Editing a minibinder against a Roseivirga cupin protein

An arginine on one of the target's loops sat among charged, polar and greasy side chains of the starting binder. The target was a cupin domain-containing protein from an unclassified Roseivirga, and the binder was a helical protein of 70 residues. All structures and binding outcomes here came from computer prediction, not from measurement.

Target sequence: MSHRRSFIATLGLVLASNPLKLLAKTTSKEQTMNSKFYDIASLEKELKSGNRRYLPFLNVDKLRTGLYVLPAGAEDTQQPHEHDEVYYILSGKAKFVAGQNETEVQEGAVLYVKANIEHRFSEIEEELKVLVFFSNMK

Starting binder: QNWIAGMSKAEKERLMQQLQRLMSILKDQHEDVEDMIYFGDDDAETQQMKAQLEQNMEQTAQLMEEVANQ

Modelled complex:
């Protein structure tokens, strides 16, 4: 438990046994920020320190975003998502399969996947770093 | 629950607003953990965090109901 602090801090996750203690812990997060600023290198360090593939870093009314990293040779096990998705390839080299379409991807590629379409990265030759955007239809 | 009955109307309204905001935060965190699982971070720790969030959401909803019924 104590060795998991960075993972909990990364998510901003509140761990308490009752709502009143949760309120006390979340009071400082009451103020709404109209804008938020991120640095991909800092997010990558956070993701790797947690030994994770995916780091969600923004979740607001109309969109969610995260950083997705797949090592060379990794299997992408994702399933169809119920939201439209956009991927921006920050670095790496692989194939991307969506439905019956297939394309090679590398730095600079922008990929759109309509909700509920099967898709995955495959044949990952160089570690992929992907910026992921979901529509967030709350 | 007895402590809720002793609160003023204004205090109950403020508490309800705080609980609604807390529920929104918990739901966002739950979605984030589900996204982690979706992208392959599906281990015992992540599942335990999901379960804890679900418990926190359930307890928060119960308290919101109690405040609304007093």
């Amino acid at each position: 438990m104590s060795h998991r602090r960075s993972f909990i801090a990364t998510l901003g996750l509140v761990l308490a046994s009752n709502p009143l203690k949760l309120l006390a812990k979340t009071t400082s997060k009451e103020q709404t920020m109209n804008s938020k600023f991120y640095d991909i290198a800092s997010l990558e360090k956070e993701l790797k320190s947690g030994n994770r593939r995916y780091l969600p870093f923004l979740n607001v009314d109309k969109l969610r975003t995260g950083l997705y990293v797949l090592p060379a040779g990794a299997e992408d096990t994702q399933q169809p998502h119920e939201h439209d998705e956009v991927y921006y390839i920050l670095s790496g080299k692989a194939k991307f399969v969506a439905g019956q379409n297939e394309t090679e991807v590398q730095e600079g590629a922008v990929l759109y996947v309509k909700a509920n379409i099967e898709h995955r990265f495959s044949e990952i030759e160089e570690e992929l770093k992907v910026l992921v955007f979901f529509s967030n239809m709350k | 629950q007895n402590w809720i009955a002793g609160m003023s109307k204004a205090e109950k309204e403020r508490l309800m607003q705080q609980l609604q905001r807390l529920m929104s935060i918990l739901k966002d965190q739950h979605e984030d953990v589900e996204d982690m699982i979706y992208f392959g971070d599906d281990d015992a720790e992540t599942q335990q965090m999901k379960a804890q969030l679900e418990q926190n959401m359930e307890q928060t909803a119960q308290l919101m109901e109690e405040v609304a019924n007093q």

That arginine was the target's Arg52. The binder's second helix ran from the target's helical Leu22 and Leu23 to its strand residues Tyr54 and Tyr68. The following loop and the start of the third helix lay against Arg52. Each variant was built on the current lead, initially the starting design, and compared with it.

The predicted effect of Gln59→Phe, in the binder's third helix, was neutral. Glutamine had rested against the target's Pro19, and phenylalanine did the same. An aromatic ring can stack well on proline, but it found no new partner, and the edit was dropped.

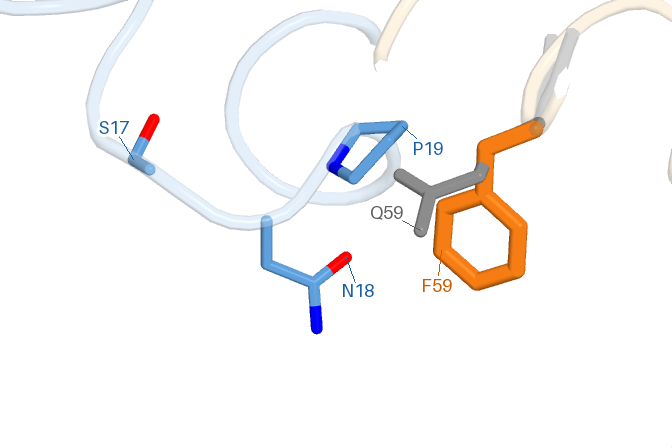
Gln59→Phe near the target's Pro19, with the old side chain gray, the new one orange and target residues blue. Dashes in these pictures mark polar contacts in a single prediction; only those that persist from model to model count as bonds in the text.

With Gln59→Asn instead, binding was expected to stay about the same. The shorter amide kept the Pro19 contact and added a hydrogen bond to the backbone of the target's Ser17. The position seemed indifferent to these changes in size and polarity, and glutamine stayed.

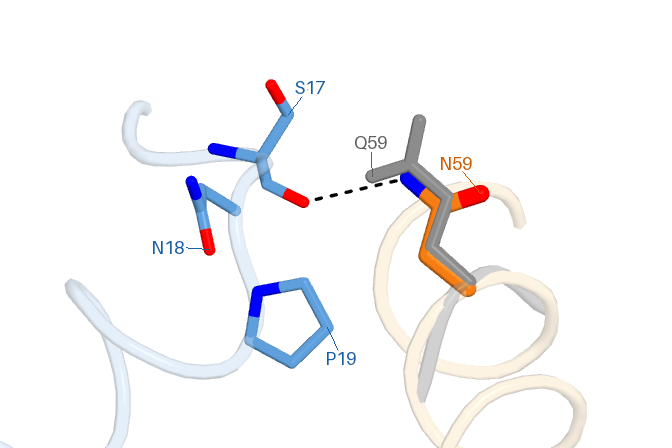
Gln59→Asn beside the target's Ser17, Asn18 and Pro19.

The computed outcome of Arg21→Phe with Gln29→Arg, both in the second helix, was no real change in binding. Arg21 had lacked a steady partner, whereas phenylalanine touched the target's Glu30. Arg29 lay against the target's Leu11, giving up glutamine's packing on Leu13 and its hydrogen bonds to the Gly12 and Val14 backbone. Those bonds may have been worth little, or the changes may have offset each other. Neither edit was kept.

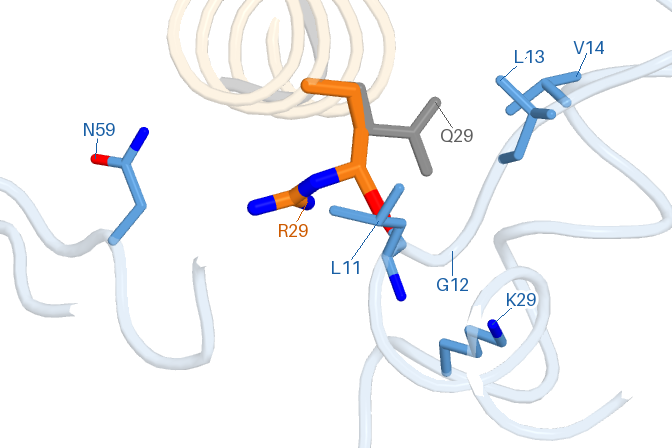
Gln29→Arg among the target's Leu11, Gly12, Leu13 and Val14.

The modelled effect of Gln29→Leu with Phe39→Met, also in the second helix, was favorable. Leu29 exchanged the backbone hydrogen bonds for packing on the target's Phe7, Thr10 and Val14, a largely nonpolar patch. Met39 kept phenylalanine's contacts with the target's Tyr54, Tyr68 and Gln78 but left Val132 and Phe134. It also reached His81, and its backbone hydrogen-bonded to Tyr68. This variant alone could not divide the credit, and both edits entered the current lead.

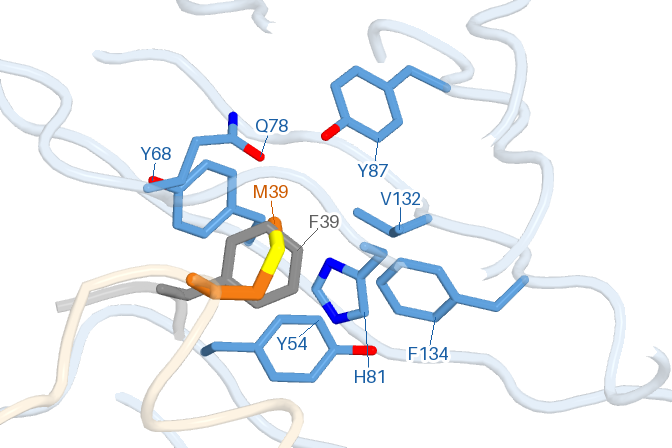
Phe39→Met among the target's Tyr54, Tyr68, Gln78, His81, Val132 and Phe134.

When Tyr38→Leu was introduced near the end of that helix, binding was predicted to improve. Tyrosine had packed on the target's His81 while its backbone hydrogen-bonded to that of Gln79. Leucine preserved both interactions and also packed on Gln79, and the binder's Glu31 regained a salt bridge to the target's Lys138. A compact side chain that favors helices may have fitted this loop better. Leu38 joined the current lead.

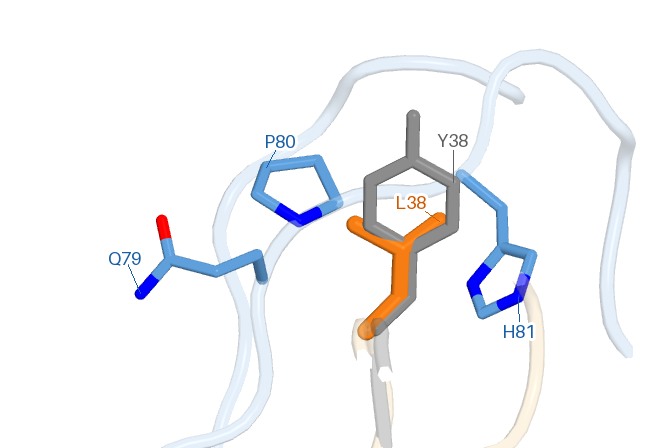
Tyr38→Leu against the target's Gln79, Pro80 and His81.

The predicted outcome of the reversal Met39→Phe was a loss of binding. Phenylalanine retained methionine's contacts and added the target's Gln78, Val132 and Phe134, but the binder's Asp28 and Glu31 lost their salt bridges to the target's Lys138. Perhaps flexible methionine let the helix settle in a way the rigid ring did not. Touching more of the target was no advantage here, and Met39 stayed.

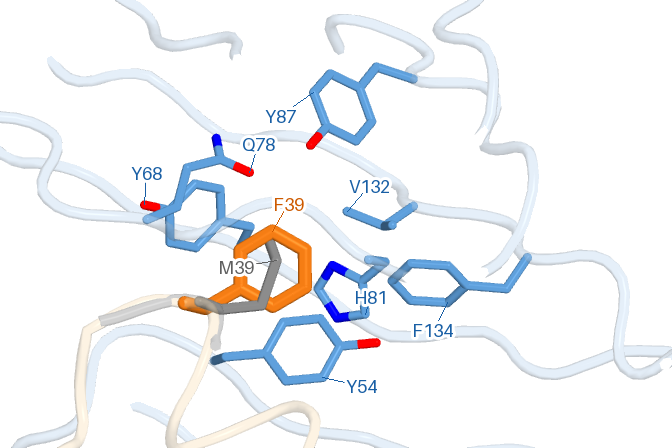
Met39→Phe with the target's Tyr54, Tyr68, His81, Val132 and Phe134.

The computed effect of Asp35→Arg in the second helix, together with Asp41→Glu in the following loop, was strongly detrimental. Asp35 had formed a salt bridge with the target's Arg64. Arginine still contacted Tyr54 and His81 and reached Phe134, but it put a positive charge beside Arg64. Glu41 kept aspartate's hydrogen bonds to the target's Arg53 and Tyr54 backbone and added a salt bridge to Arg52. Charge repulsion was a plausible cause, though the edits were not separated. Both were discarded.

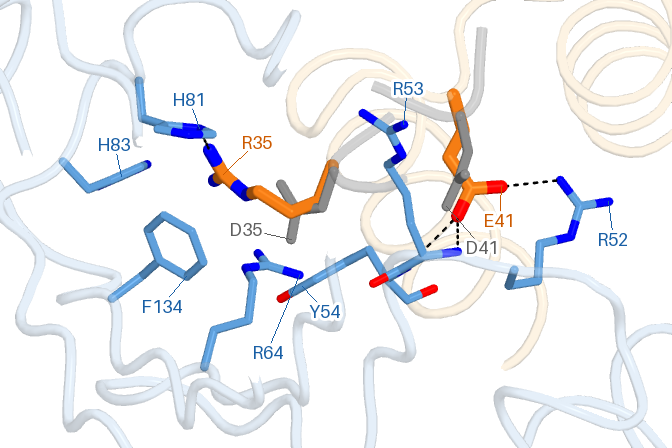
Asp35→Arg and Asp41→Glu near the target's Arg52, Arg53, Tyr54 and Arg64.

With Thr46→Val and Asn56→Leu in the third helix, binding was expected to remain much as it was. Valine lacked the hydroxyl that had bonded to the target's Arg52, and only grazed that residue. Leu56 traded a hydrogen bond to the target's Val14 backbone for packing on Leu11, Gly12 and Leu15. The binder also shifted on the target, so new nonpolar contacts may have balanced the lost ones. The current lead was unchanged.

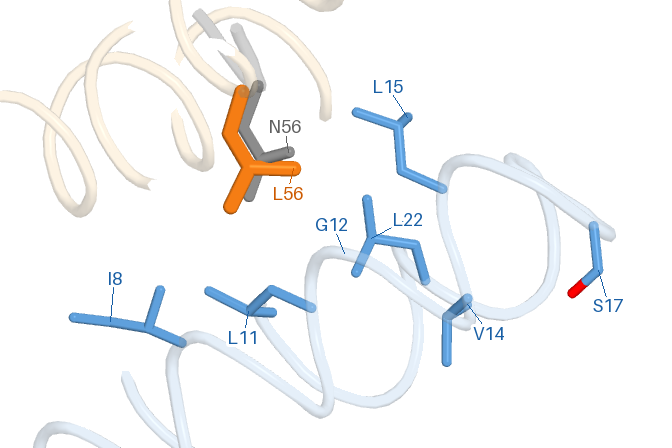
Asn56→Leu near the target's Leu11, Gly12, Val14 and Leu15.

The modelled outcome of Leu29→Glu with Thr46→Val was no appreciable change in binding. Glutamate abandoned the target's Phe7, Thr10 and Val14, as might be expected of a charge facing a greasy surface, and Val46 again hardly met Arg52. A new salt bridge from the binder's Arg21 to the target's Glu30 may have compensated. Neither edit was adopted, but Leu29's packing appeared dispensable.

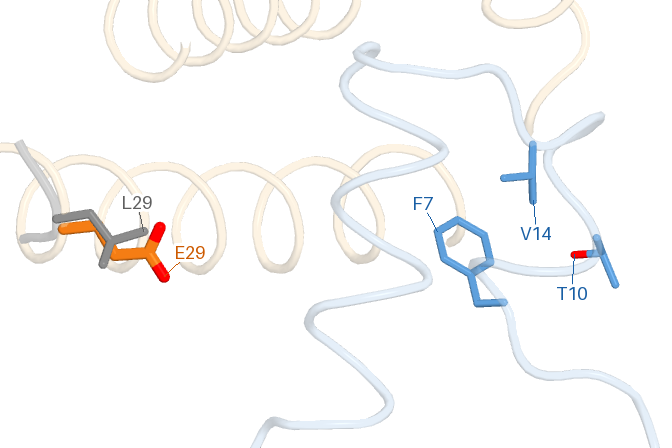
Leu29→Glu beside the target's Phe7, Thr10 and Val14.

The effect of Leu29→Trp alone was predicted to be neutral. Of leucine's partners on the target, the bulky indole kept only Val14, and the binder's Val33 and Leu53 came away from the target's Leu11. The contacts did not explain why these losses cost so little. Leucine remained.

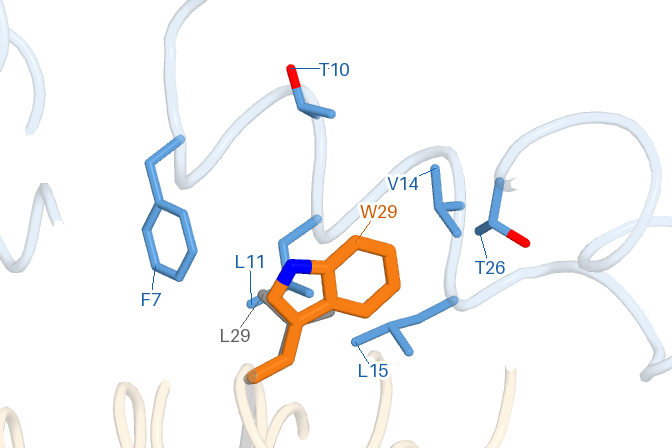
Leu29→Trp near the target's Phe7, Thr10, Leu11 and Val14.

If the second-helix edit Met36→Trp was combined with Asp41→Glu, modelled binding weakened sharply. Methionine had fitted between the target's Phe7, Arg52 and Pro56. Tryptophan left Pro56, spread onto Ile8, Leu11 and Tyr54, and hydrogen-bonded to the Tyr54 backbone. Glu41 gained a salt bridge to Arg52 but lost aspartate's packing on Arg53 and its own bond to the Tyr54 backbone. The large ring may have crowded this junction, although Glu41, now present in two much poorer variants, was also suspect. Neither was retained.

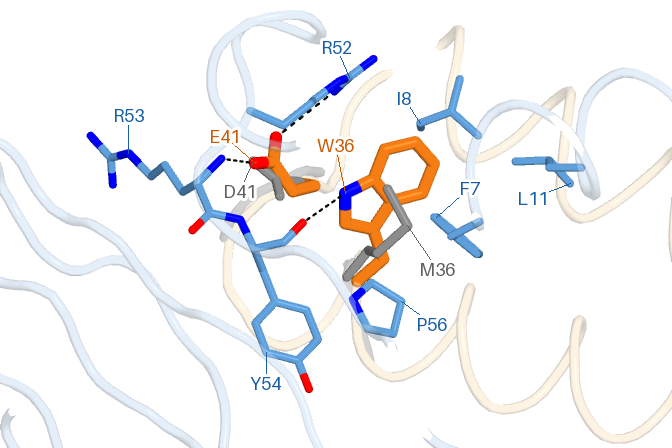
Met36→Trp and Asp41→Glu among the target's Phe7, Leu11, Arg52, Arg53, Tyr54 and Pro56.

The expected outcome of Asp41→Gln with the third-helix edit Gln52→Tyr was weaker binding. The binder's Tyr52 packed on the target's Leu15, just as glutamine had. Gln41 still touched the target's Arg52 and bonded to the Arg53 backbone, but lost the Arg53 packing and the Tyr54 bond. A short carboxylate may have suited this backbone and its flanking arginines best, though position 41 was never edited alone. Both edits were set aside.

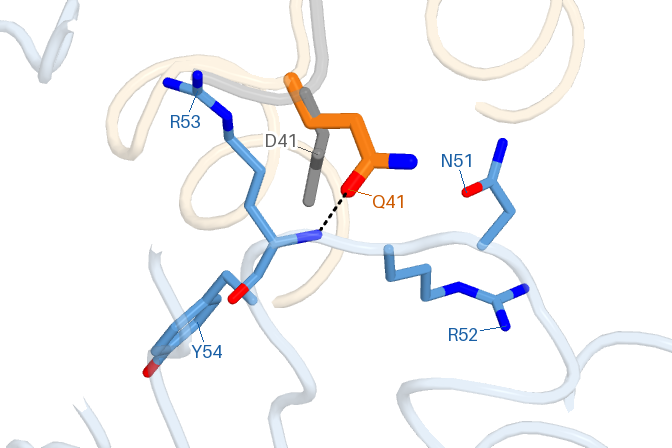
Asp41→Gln alongside the target's Arg52, Arg53 and Tyr54.

The predicted effect of Gly40→Gln, in the loop after the second helix, was severely detrimental. Glycine had only brushed the target's Thr77 and Gln78. Glutamine hydrogen-bonded to Arg53, Tyr68 and Asp76 and packed on Asp76 and Thr77, but the binder moved, and distant contacts such as its Leu19 with the target's Leu23 disappeared. The turn probably needed glycine's small size or its freedom to adopt unusual backbone angles, and glycine stayed.

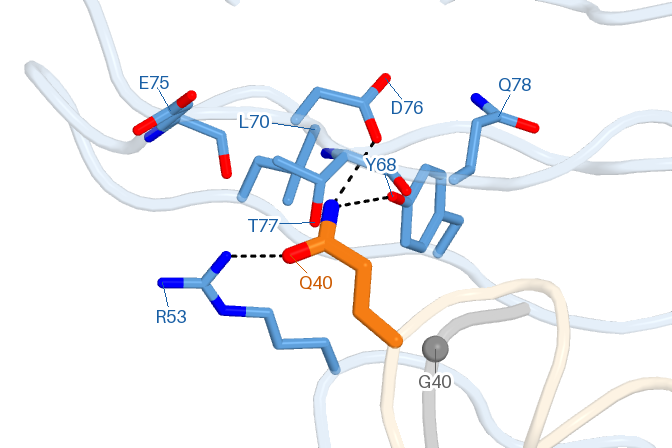
Gly40→Gln near the target's Arg53, Tyr68, Asp76 and Thr77.

When Leu19→Val and Leu22→Val were introduced early in the second helix, computed binding stayed about level. Both valines still met the target's Leu23, and Val22 kept the target's Leu22 while losing Pro19. Smaller nonpolar side chains apparently covered this patch adequately, but the leucines were left in place.

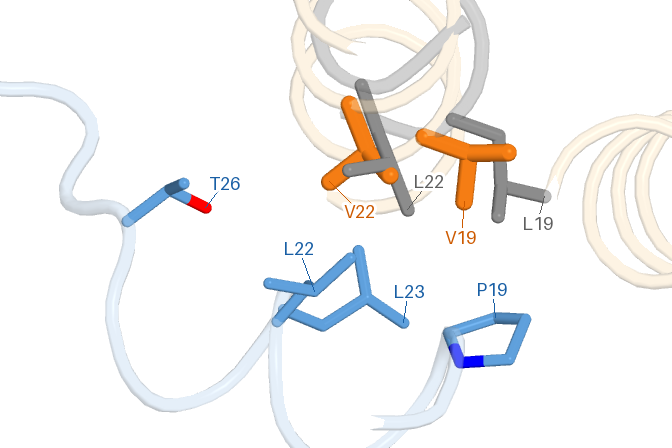
Leu19→Val and Leu22→Val facing the target's Pro19, Leu22 and Leu23.

The outcome of Leu15→Met with Leu29→Tyr, both in the second helix, was little change in predicted binding. The binder's Leu15 had scarcely reached the target's Leu23, and methionine found no lasting partner. Tyr29 kept the target's Phe7, Thr10 and Val14 and added Leu11, which the binder's Val33 lost. That looked like an even exchange at a tolerant position, and neither edit was carried forward.

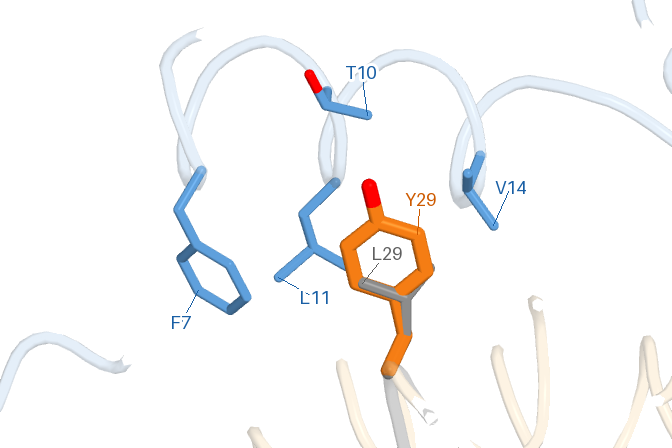
Leu29→Tyr against the target's Phe7, Thr10, Leu11 and Val14.

The modelled effect of Asp35→Tyr was detrimental. Tyrosine packed on the target's Arg64 and Phe134 but gave up aspartate's salt bridge to Arg64, hydrogen bond to His81 and contact with Tyr54. The binder's Asp32 paired with Arg64 instead, apparently without making up the difference. This single edit supported the idea that position 35 needed a small acid, and aspartate was kept.

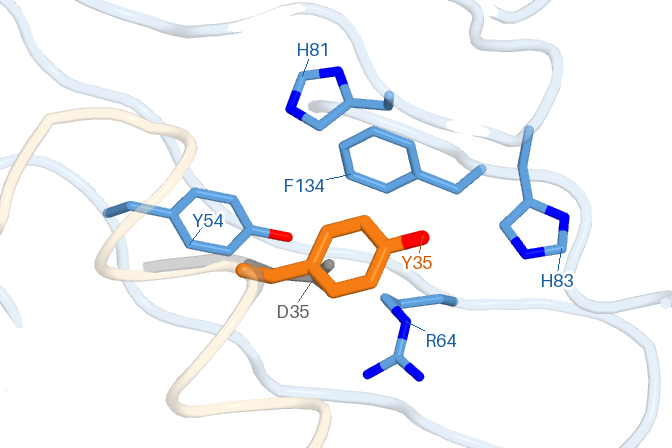
Asp35→Tyr among the target's Tyr54, Arg64, His81 and Phe134.

The best design overall carried Gln29→Leu, Tyr38→Leu and Phe39→Met. It was predicted to bind far better than the starting design, and its interface was modelled with confidence.

Final binder: QNWIAGMSKAEKERLMQQLQRLMSILKDLHEDVEDMILMGDDDAETQQMKAQLEQNMEQTAQLMEEVANQ

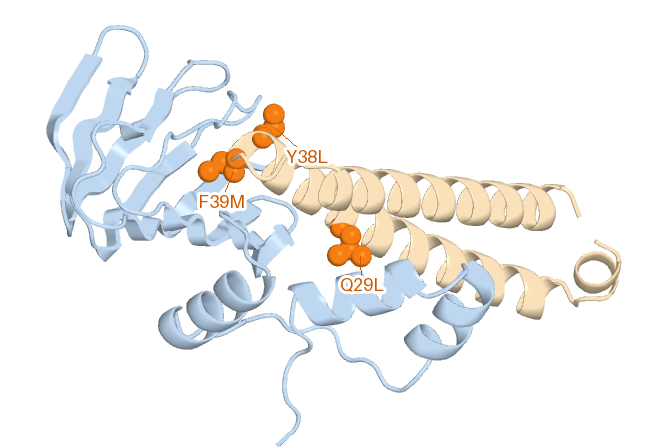
The final complex, with the target pale blue, the binder pale orange and side chains that differ from the start shown as orange spheres.

For this target, the predictions favored a close fit at the end of the binder's second helix and in the loop after it. They preferred aspartate at 35 facing the target's Arg64 and His81, leucine at 38 against Gln79 and His81, flexible methionine at 39 against Tyr54 and Tyr68, and glycine at 40. Met36 and Asp41, beside the target's Arg52, also looked worth keeping, though they were only changed in paired edits. The binder's acidic Asp28 and Glu31 complemented the target's Lys138.

Along the target's helical stretch, the predictions were more forgiving: leucine or valine served at binder positions 19 and 22, and positions 29 and 59 accepted varied chemistry. The changes to avoid were aromatic rings at 35, 38 or 39, a bulky replacement for Gly40 and, less certainly, a positive charge at 35, tryptophan at 36 or a longer side chain at 41.